# Mutations in a minibinder against a streptococcal DeoR family regulator

The surface covered by the binder combines one face of a helix with exposed strand edges and the loops around them. It belongs to a DeoR family transcriptional regulator from Streptococcus, of which the sequence below may represent a single domain. The 74-residue minibinder meets it mainly through its first helix and first two strands. All structures and effects described here are computed predictions, not measurements.

Target sequence: MIVKKAAEMIDYGDIIFIDAGTTTELLLEHLDHSKLTVVTNSIHHAAKLVDKNLQTLIIGGYVKNATDASVGQLAVSQLRQLNFDKAFIGMNGIDHSFLTTPDTEEAAIKKTVMDNAQRTYVLADDSKIGQTSFVKVERLEAVTIITNRSDSILLKEIKKKTKVIEV

Starting binder sequence: SVMRRLLDALREFTRRLYAEAAARGIPPRIRVELIVYRPDEDDDEPDEVGATVVVEDPDGVRTYTVRRRSRRRR

Structure prediction before any mutation:
Amino acid sequence: MIVKKAAEMIDYGDIIFIDAGTTTELLLEHLDHSKLTVVTNSIHHAAKLVDKNLQTLIIGGYVKNATDASVGQLAVSQLRQLNFDKAFIGMNGIDHSFLTTPDTEEAAIKKTVMDNAQRTYVLADDSKIGQTSFVKVERLEAVTIITNRSDSILLKEIKKKTKVIEV
Amino acid sequence: SVMRRLLDALREFTRRLYAEAAARGIPPRIRVELIVYRPDEDDDEPDEVGATVVVEDPDGVRTYTVRRRSRRRR
Repeated sequence: MIVKKAAEMIDYGDIIFIDAGTTTELLLEHLDHSKLTVVTNSIHHAAKLVDKNLQTLIIGGYVKNATDASVGQLAVSQLRQLNFDKAFIGMNGIDHSFLTTPDTEEAAIKKTVMDNAQRTYVLADDSKIGQTSFVKVERLEAVTIITNRSDSILLKEIKKKTKVIEV
Repeated sequence: SVMRRLLDALREFTRRLYAEAAARGIPPRIRVELIVYRPDEDDDEPDEVGATVVVEDPDGVRTYTVRRRSRRRR
């Protein structure tokens, strides 16, 4: 649902970034072969993208054991040189003002990508609404949030600050 | 594809390195270089692909090459 809506945002010939994580992993199943170019720091995602015969740029860096994601200054430096049409980013917590995640190195990757993307879509189910993690990644106003429908009072307040797509 | 097998090998290799480091109690830093996959090349897949893995721990810096050959090659 969330990832099907996210896939609908992708235009022919786009250059996109796809974040590491289980939600973004599901997005991979909905990518059509076309002139799509995918950039990712996830070795796991990259393996699936190659199977789909998509042009893939796999960002190097220090590989985190738990996620198979490349992080650190080398990864950030590579990402700073790239412009993205769209970015699809996971997030661990969304509060009144900020997108938040627990890991400082992963936060740096997310922030760098957001700075260089024309549009950023944050993919998060409603369980992330009202959670605040250790690291502030970016202000709500910088992204479009794709989430499932809920009666959350906080979600209504978030809609006043930025675009929210409910599925 | 030979690129998929390389990526799978990198994942397995990095997991093995972390498991061995956990047994020693001193986690290394493991980095992998940038990889570009271009599916629209007209010819057969490359005969061989490889990637550099660098392990940094208190004992120093070690460099490995992970390689995979094309199965189409006979």

Every mutation is in the binder, and each mutant is built on and compared with the running best, initially the starting design.

## The first helix and first strand

Introducing R11->K gives a decline in predicted binding. From the binder's first helix, R11 rests against target I43 and H44, hydrogen bonds to H44 and forms a salt bridge with target D68. The lysine mutant cannot be placed reliably on the target. Because the charge is retained, the likely loss is arginine's flat guanidinium group, which reaches farther and can engage several partners at once.

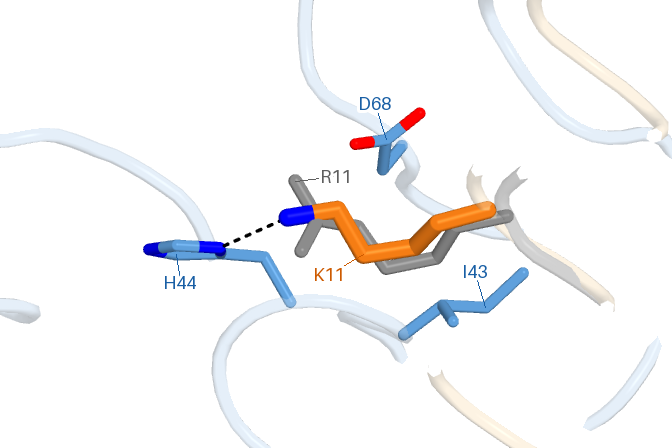
Close-up of R11->K, with the old side chain in gray, the new one in orange and target I43, H44 and D68 in blue. Each close-up shows one of several predicted models, with close polar atoms joined by dashes; the description keeps to bonds found in a majority of the models.

If I30->D is tested, it is expected to come out behind the running best. I30, in the binder's first strand, forms a main-chain hydrogen bond with target V63, whereas the aspartate mutant has no well-defined binding mode. That bond needs no particular side chain, so the effect may be indirect: aspartate is charged and a poor strand former, and could unsettle the pairing segment.

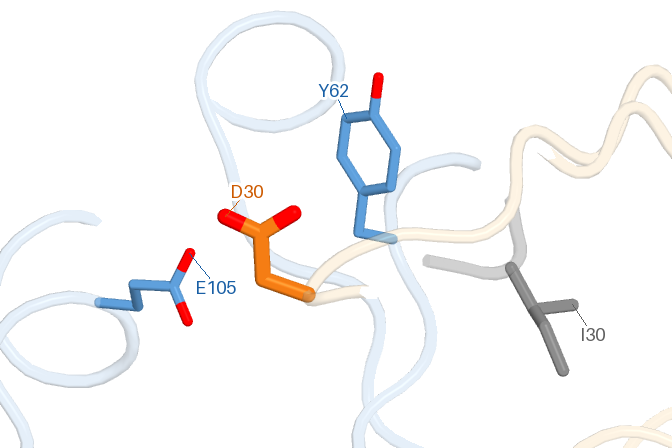
The I30->D mutant laid onto the earlier design's pose, with target Y62 and E105.

The predicted effect of R29->W on this binder is to lower affinity. R29, in the same strand, lies against target Y62 and forms a salt bridge with target E105. With tryptophan, the arrangement of the complex becomes uncertain. An indole could in principle contact the tyrosine but cannot complement the glutamate, which suggests that the charge pair matters.

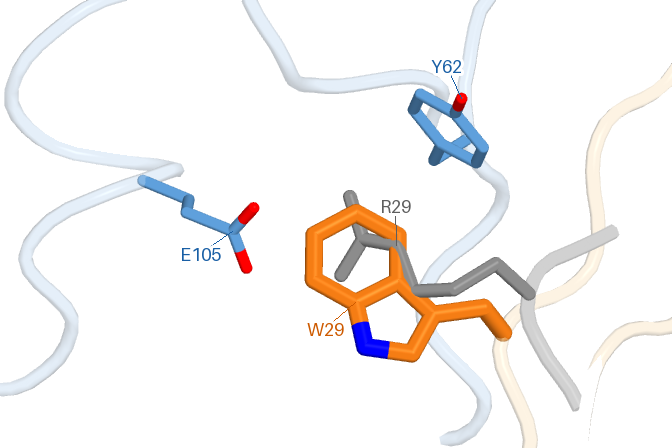
R29->W shown with target Y62 and E105.

## Side chains around the target's strand edges

With the running best as the baseline, L34->F keeps predicted affinity about where it is. L34, in the loop between the binder's first two strands, contacts target L57, I58, I59 and Q78, while phenylalanine contacts I58 and G60. Binder I35 also loses its main-chain bond and packing with target I58, and binder V36 leaves target L57. The contacts do not explain why these losses cost so little. Leucine is kept.

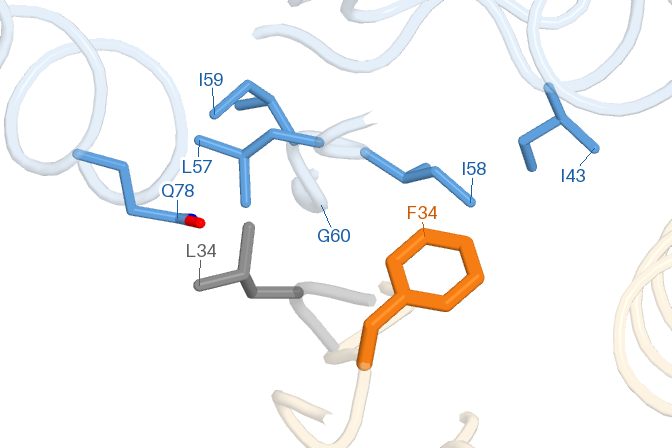
L34->F shown with target I43, L57, I58, I59, G60 and Q78.

The T14->V mutant is predicted to bind more tightly than the running best. T14, in the first helix, has no persistent contact with the target, but valine packs against target V63. Exchanging a hydroxyl for a methyl group preserves the branched shape and plausibly extends the nonpolar interface. Contacts from binder R31 to target G61 and from binder L34 to target I59 drop out. The mutation is carried forward.

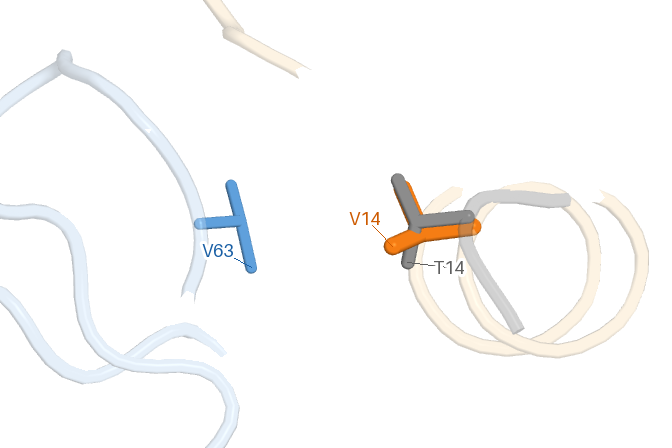
T14->V shown with target V63.

Introducing Y37->I produces a steep decline in predicted binding. Y37, in the second strand, packs against target V50 and L54, hydrogen bonds to target N53 and pairs its backbone with target T56. No dependable placement emerges for the mutant. Isoleucine suits a strand well, so the loss more probably reflects the missing reach, aromatic surface and hydroxyl of tyrosine, which this mutation cannot separate.

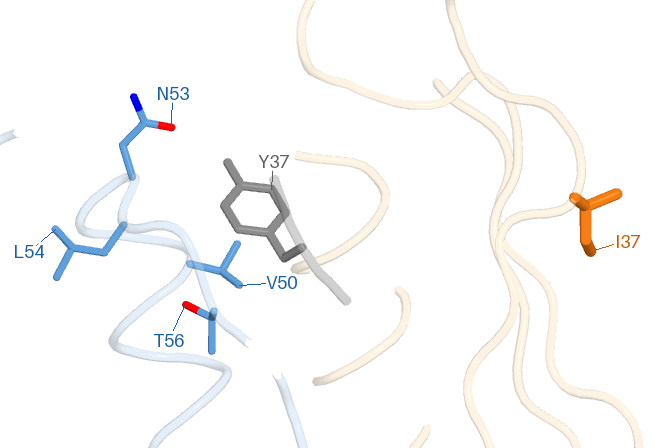
The Y37->I mutant laid onto the earlier design's pose, with target V50, N53, L54 and T56.

## The loop between the binder's strands

If E33->D is tested, the prediction puts it ahead of the running best. E33 only grazes target G60, and aspartate makes similarly marginal contact with target I58 and G60. Nearby, binder R31 regains its packing against target G61. Since the charge is unchanged and direct contact is minimal, the shorter side chain may favor a loop conformation that seats the adjoining strand better. D33 joins V14 in the running best.

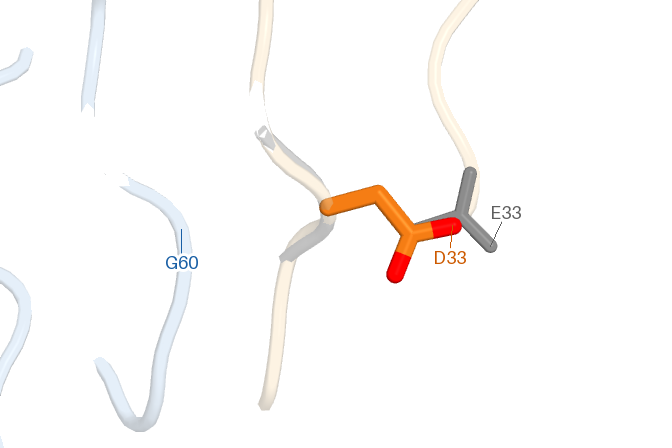
E33->D shown with target G60.

The computed effect of L34->P is to raise affinity. In this background leucine touches target L57 and Q78. Proline keeps Q78 and exchanges L57 for target G60, and binder V36 also loses contact with L57. Phenylalanine reaches G60 in the earlier background without benefit, so that contact alone seems insufficient. Proline's ring may instead restrict the loop to a suitable shape. The mutation is carried forward.

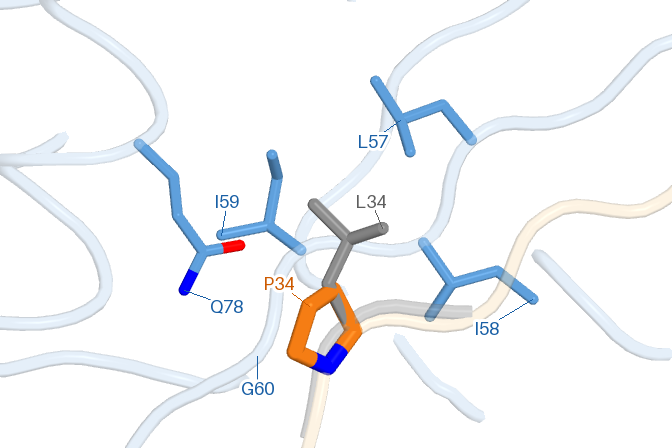
L34->P shown with target L57, I58, I59, G60 and Q78.

## The helix face and strand positions

Relative to the running best, Y18->H leaves modelled affinity near baseline. Y18, in the first helix, hydrogen bonds to the backbone of target V63 and lies against target N65. Histidine preserves both interactions and adds packing against V63. Either polar aromatic ring appears able to fill this role, and the running best keeps tyrosine.

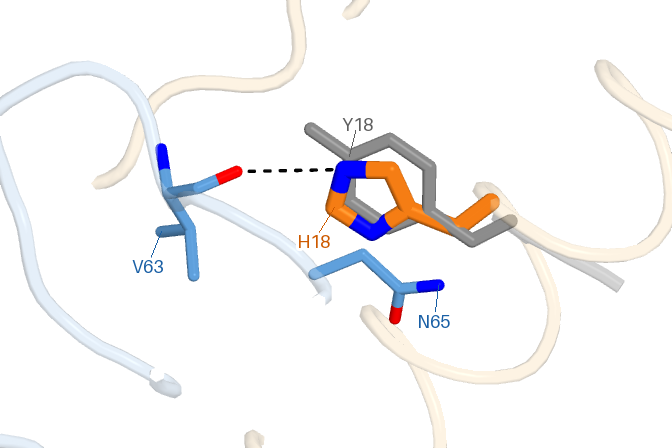
Y18->H shown with target V63 and N65.

The I30->V mutant is probably indistinguishable from the running best in predicted binding. Both residues make the main-chain hydrogen bond to target V63. Unlike aspartate, valine remains nonpolar and favors a strand, so the extra carbon of isoleucine seems dispensable. Isoleucine stays in place.

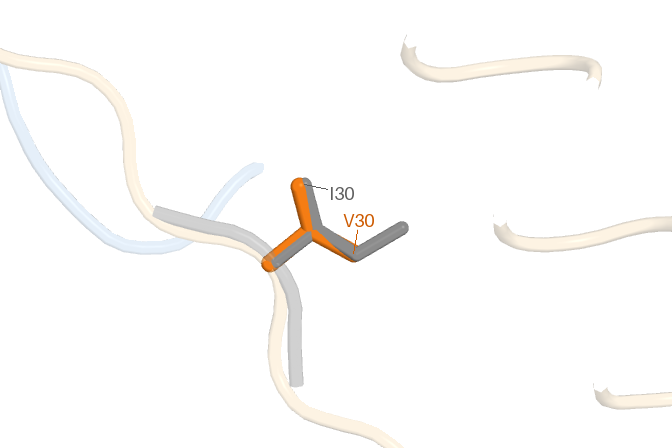
Close-up of I30->V, with no target residue near enough to be drawn.

Introducing L7->M brings a decline in computed binding. L7 projects from the first helix into a patch formed by target A46, A47, V50 and I58, of which methionine retains only A47. Binder L10 also loses its contact with target I43, although binder V32 gains one there. Branched leucine probably fills this patch more completely than the linear, flexible methionine.

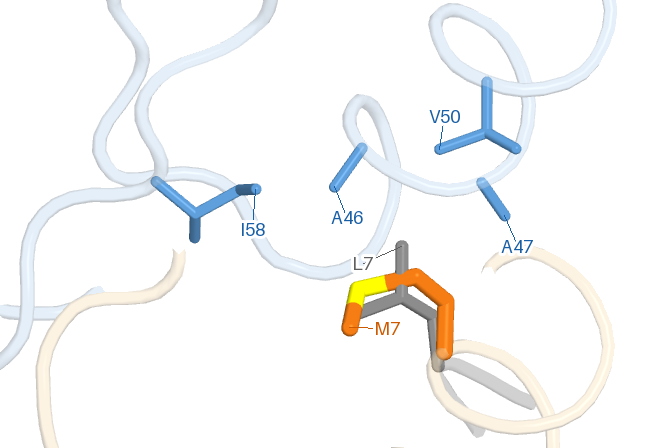
L7->M shown with target A46, A47, V50 and I58.

If I30->T is tested, it is predicted to fall behind the running best. The main-chain bond to target V63 persists, so the contacts do not account for the difference. Threonine has nearly the shape of valine but carries a hydroxyl. Taken with the aspartate and valine mutants, this suggests a preference for a nonpolar side chain, perhaps to support the binder's own fold.

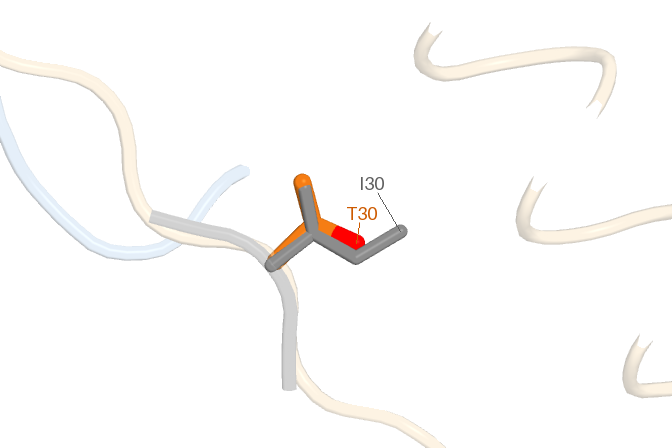
Close-up of I30->T, without any target residue in drawing range.

## Loop margins and neighboring packing sites

R38->S is expected to leave this binder's affinity essentially unchanged. R38, in the loop after the second strand, merely brushes target Q55, and serine makes no lasting contact with the target. This arginine appears to contribute little to the interface. With no gain from serine, the mutation is not adopted.

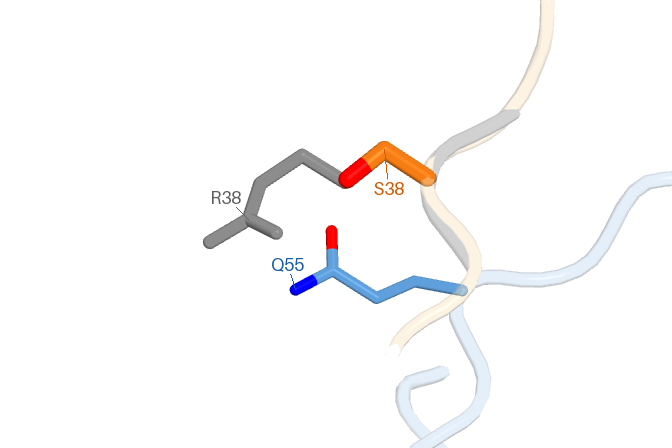
R38->S shown with target Q55.

Against the running best, L10->W lowers predicted affinity for the target. L10, in the first helix, sits against target I43. Tryptophan keeps that contact and extends to target V63, while binder V14 loses its own contact with V63. The bulky indole may crowd out the packing gained with valine one helical turn away, so a longer reach need not mean a better fit.

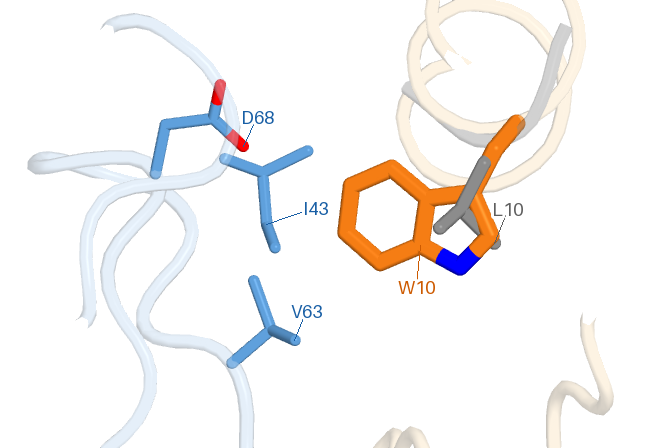
L10->W shown with target I43, V63 and D68.

The R31->K mutant is modelled to bind about as tightly as the running best. From the first strand, arginine and lysine both pack against target G61, Y62 and L74. Their long aliphatic stems presumably do the work. This contrasts with binder R11, where arginine also makes a hydrogen bond and a salt bridge and the same exchange is unfavorable. R31 is retained.

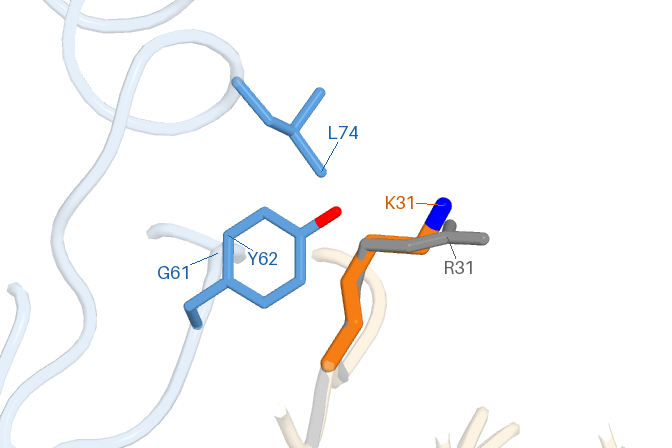
R31->K shown with target G61, Y62 and L74.

Introducing D33->W results in weaker predicted binding. Both aspartate and tryptophan only skim target G60, so direct contacts offer no explanation. As aspartate also outperforms glutamate, this loop may prefer a short polar side chain for conformational reasons. Aspartate is kept.

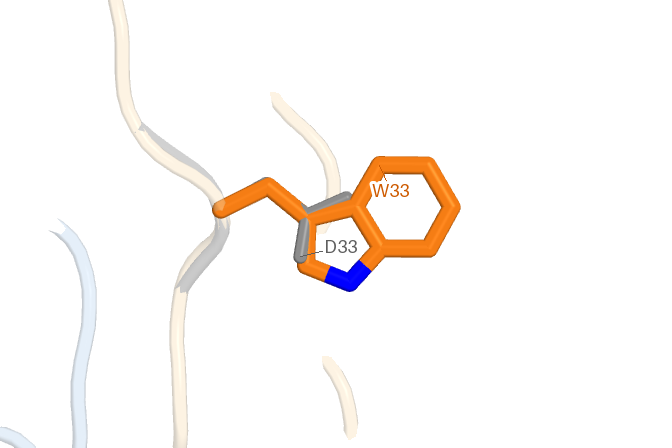
Close-up of D33->W, with no target residue close enough to appear.

## The complete interface

The best design overall carries T14->V, E33->D and L34->P. It is predicted to bind far better than the starting design, and its interface is modelled with confidence.

Final binder sequence: SVMRRLLDALREFVRRLYAEAAARGIPPRIRVDPIVYRPDEDDDEPDEVGATVVVEDPDGVRTYTVRRRSRRRR

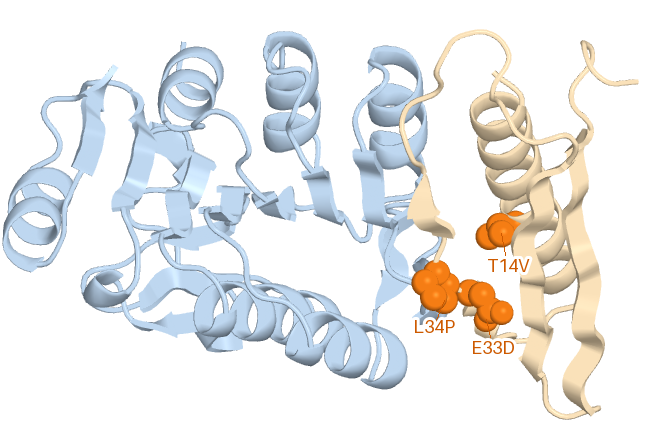
The whole final complex, with the target in pale blue, the binder in pale orange and side chains that differ from the start as orange spheres.

The predictions favor a binder that pairs its backbone with the target's strand edges and lays closely fitted nonpolar side chains alongside them. Binder I30, V32, I35 and Y37 make main-chain bonds to target V63, G61, I58 and T56, respectively. On the binder helix, L7 suits the patch around target A47 and V50, L10 suits target I43, and V14 suits target V63. The favored polar anchors are binder R11 against target H44 and D68, binder R29 against target E105, and especially binder Y37 against target V50, N53 and L54.

Within the binder, the predictions also favor a branched nonpolar residue at position 30 and aspartate followed by proline at 33 and 34. They tolerate histidine at 18, lysine at 31 and serine at 38. They argue against methionine at 7, tryptophan at 10, 29 or 33, lysine at 11, polar residues at 30 and, most strongly, trading the tyrosine at 37 for isoleucine.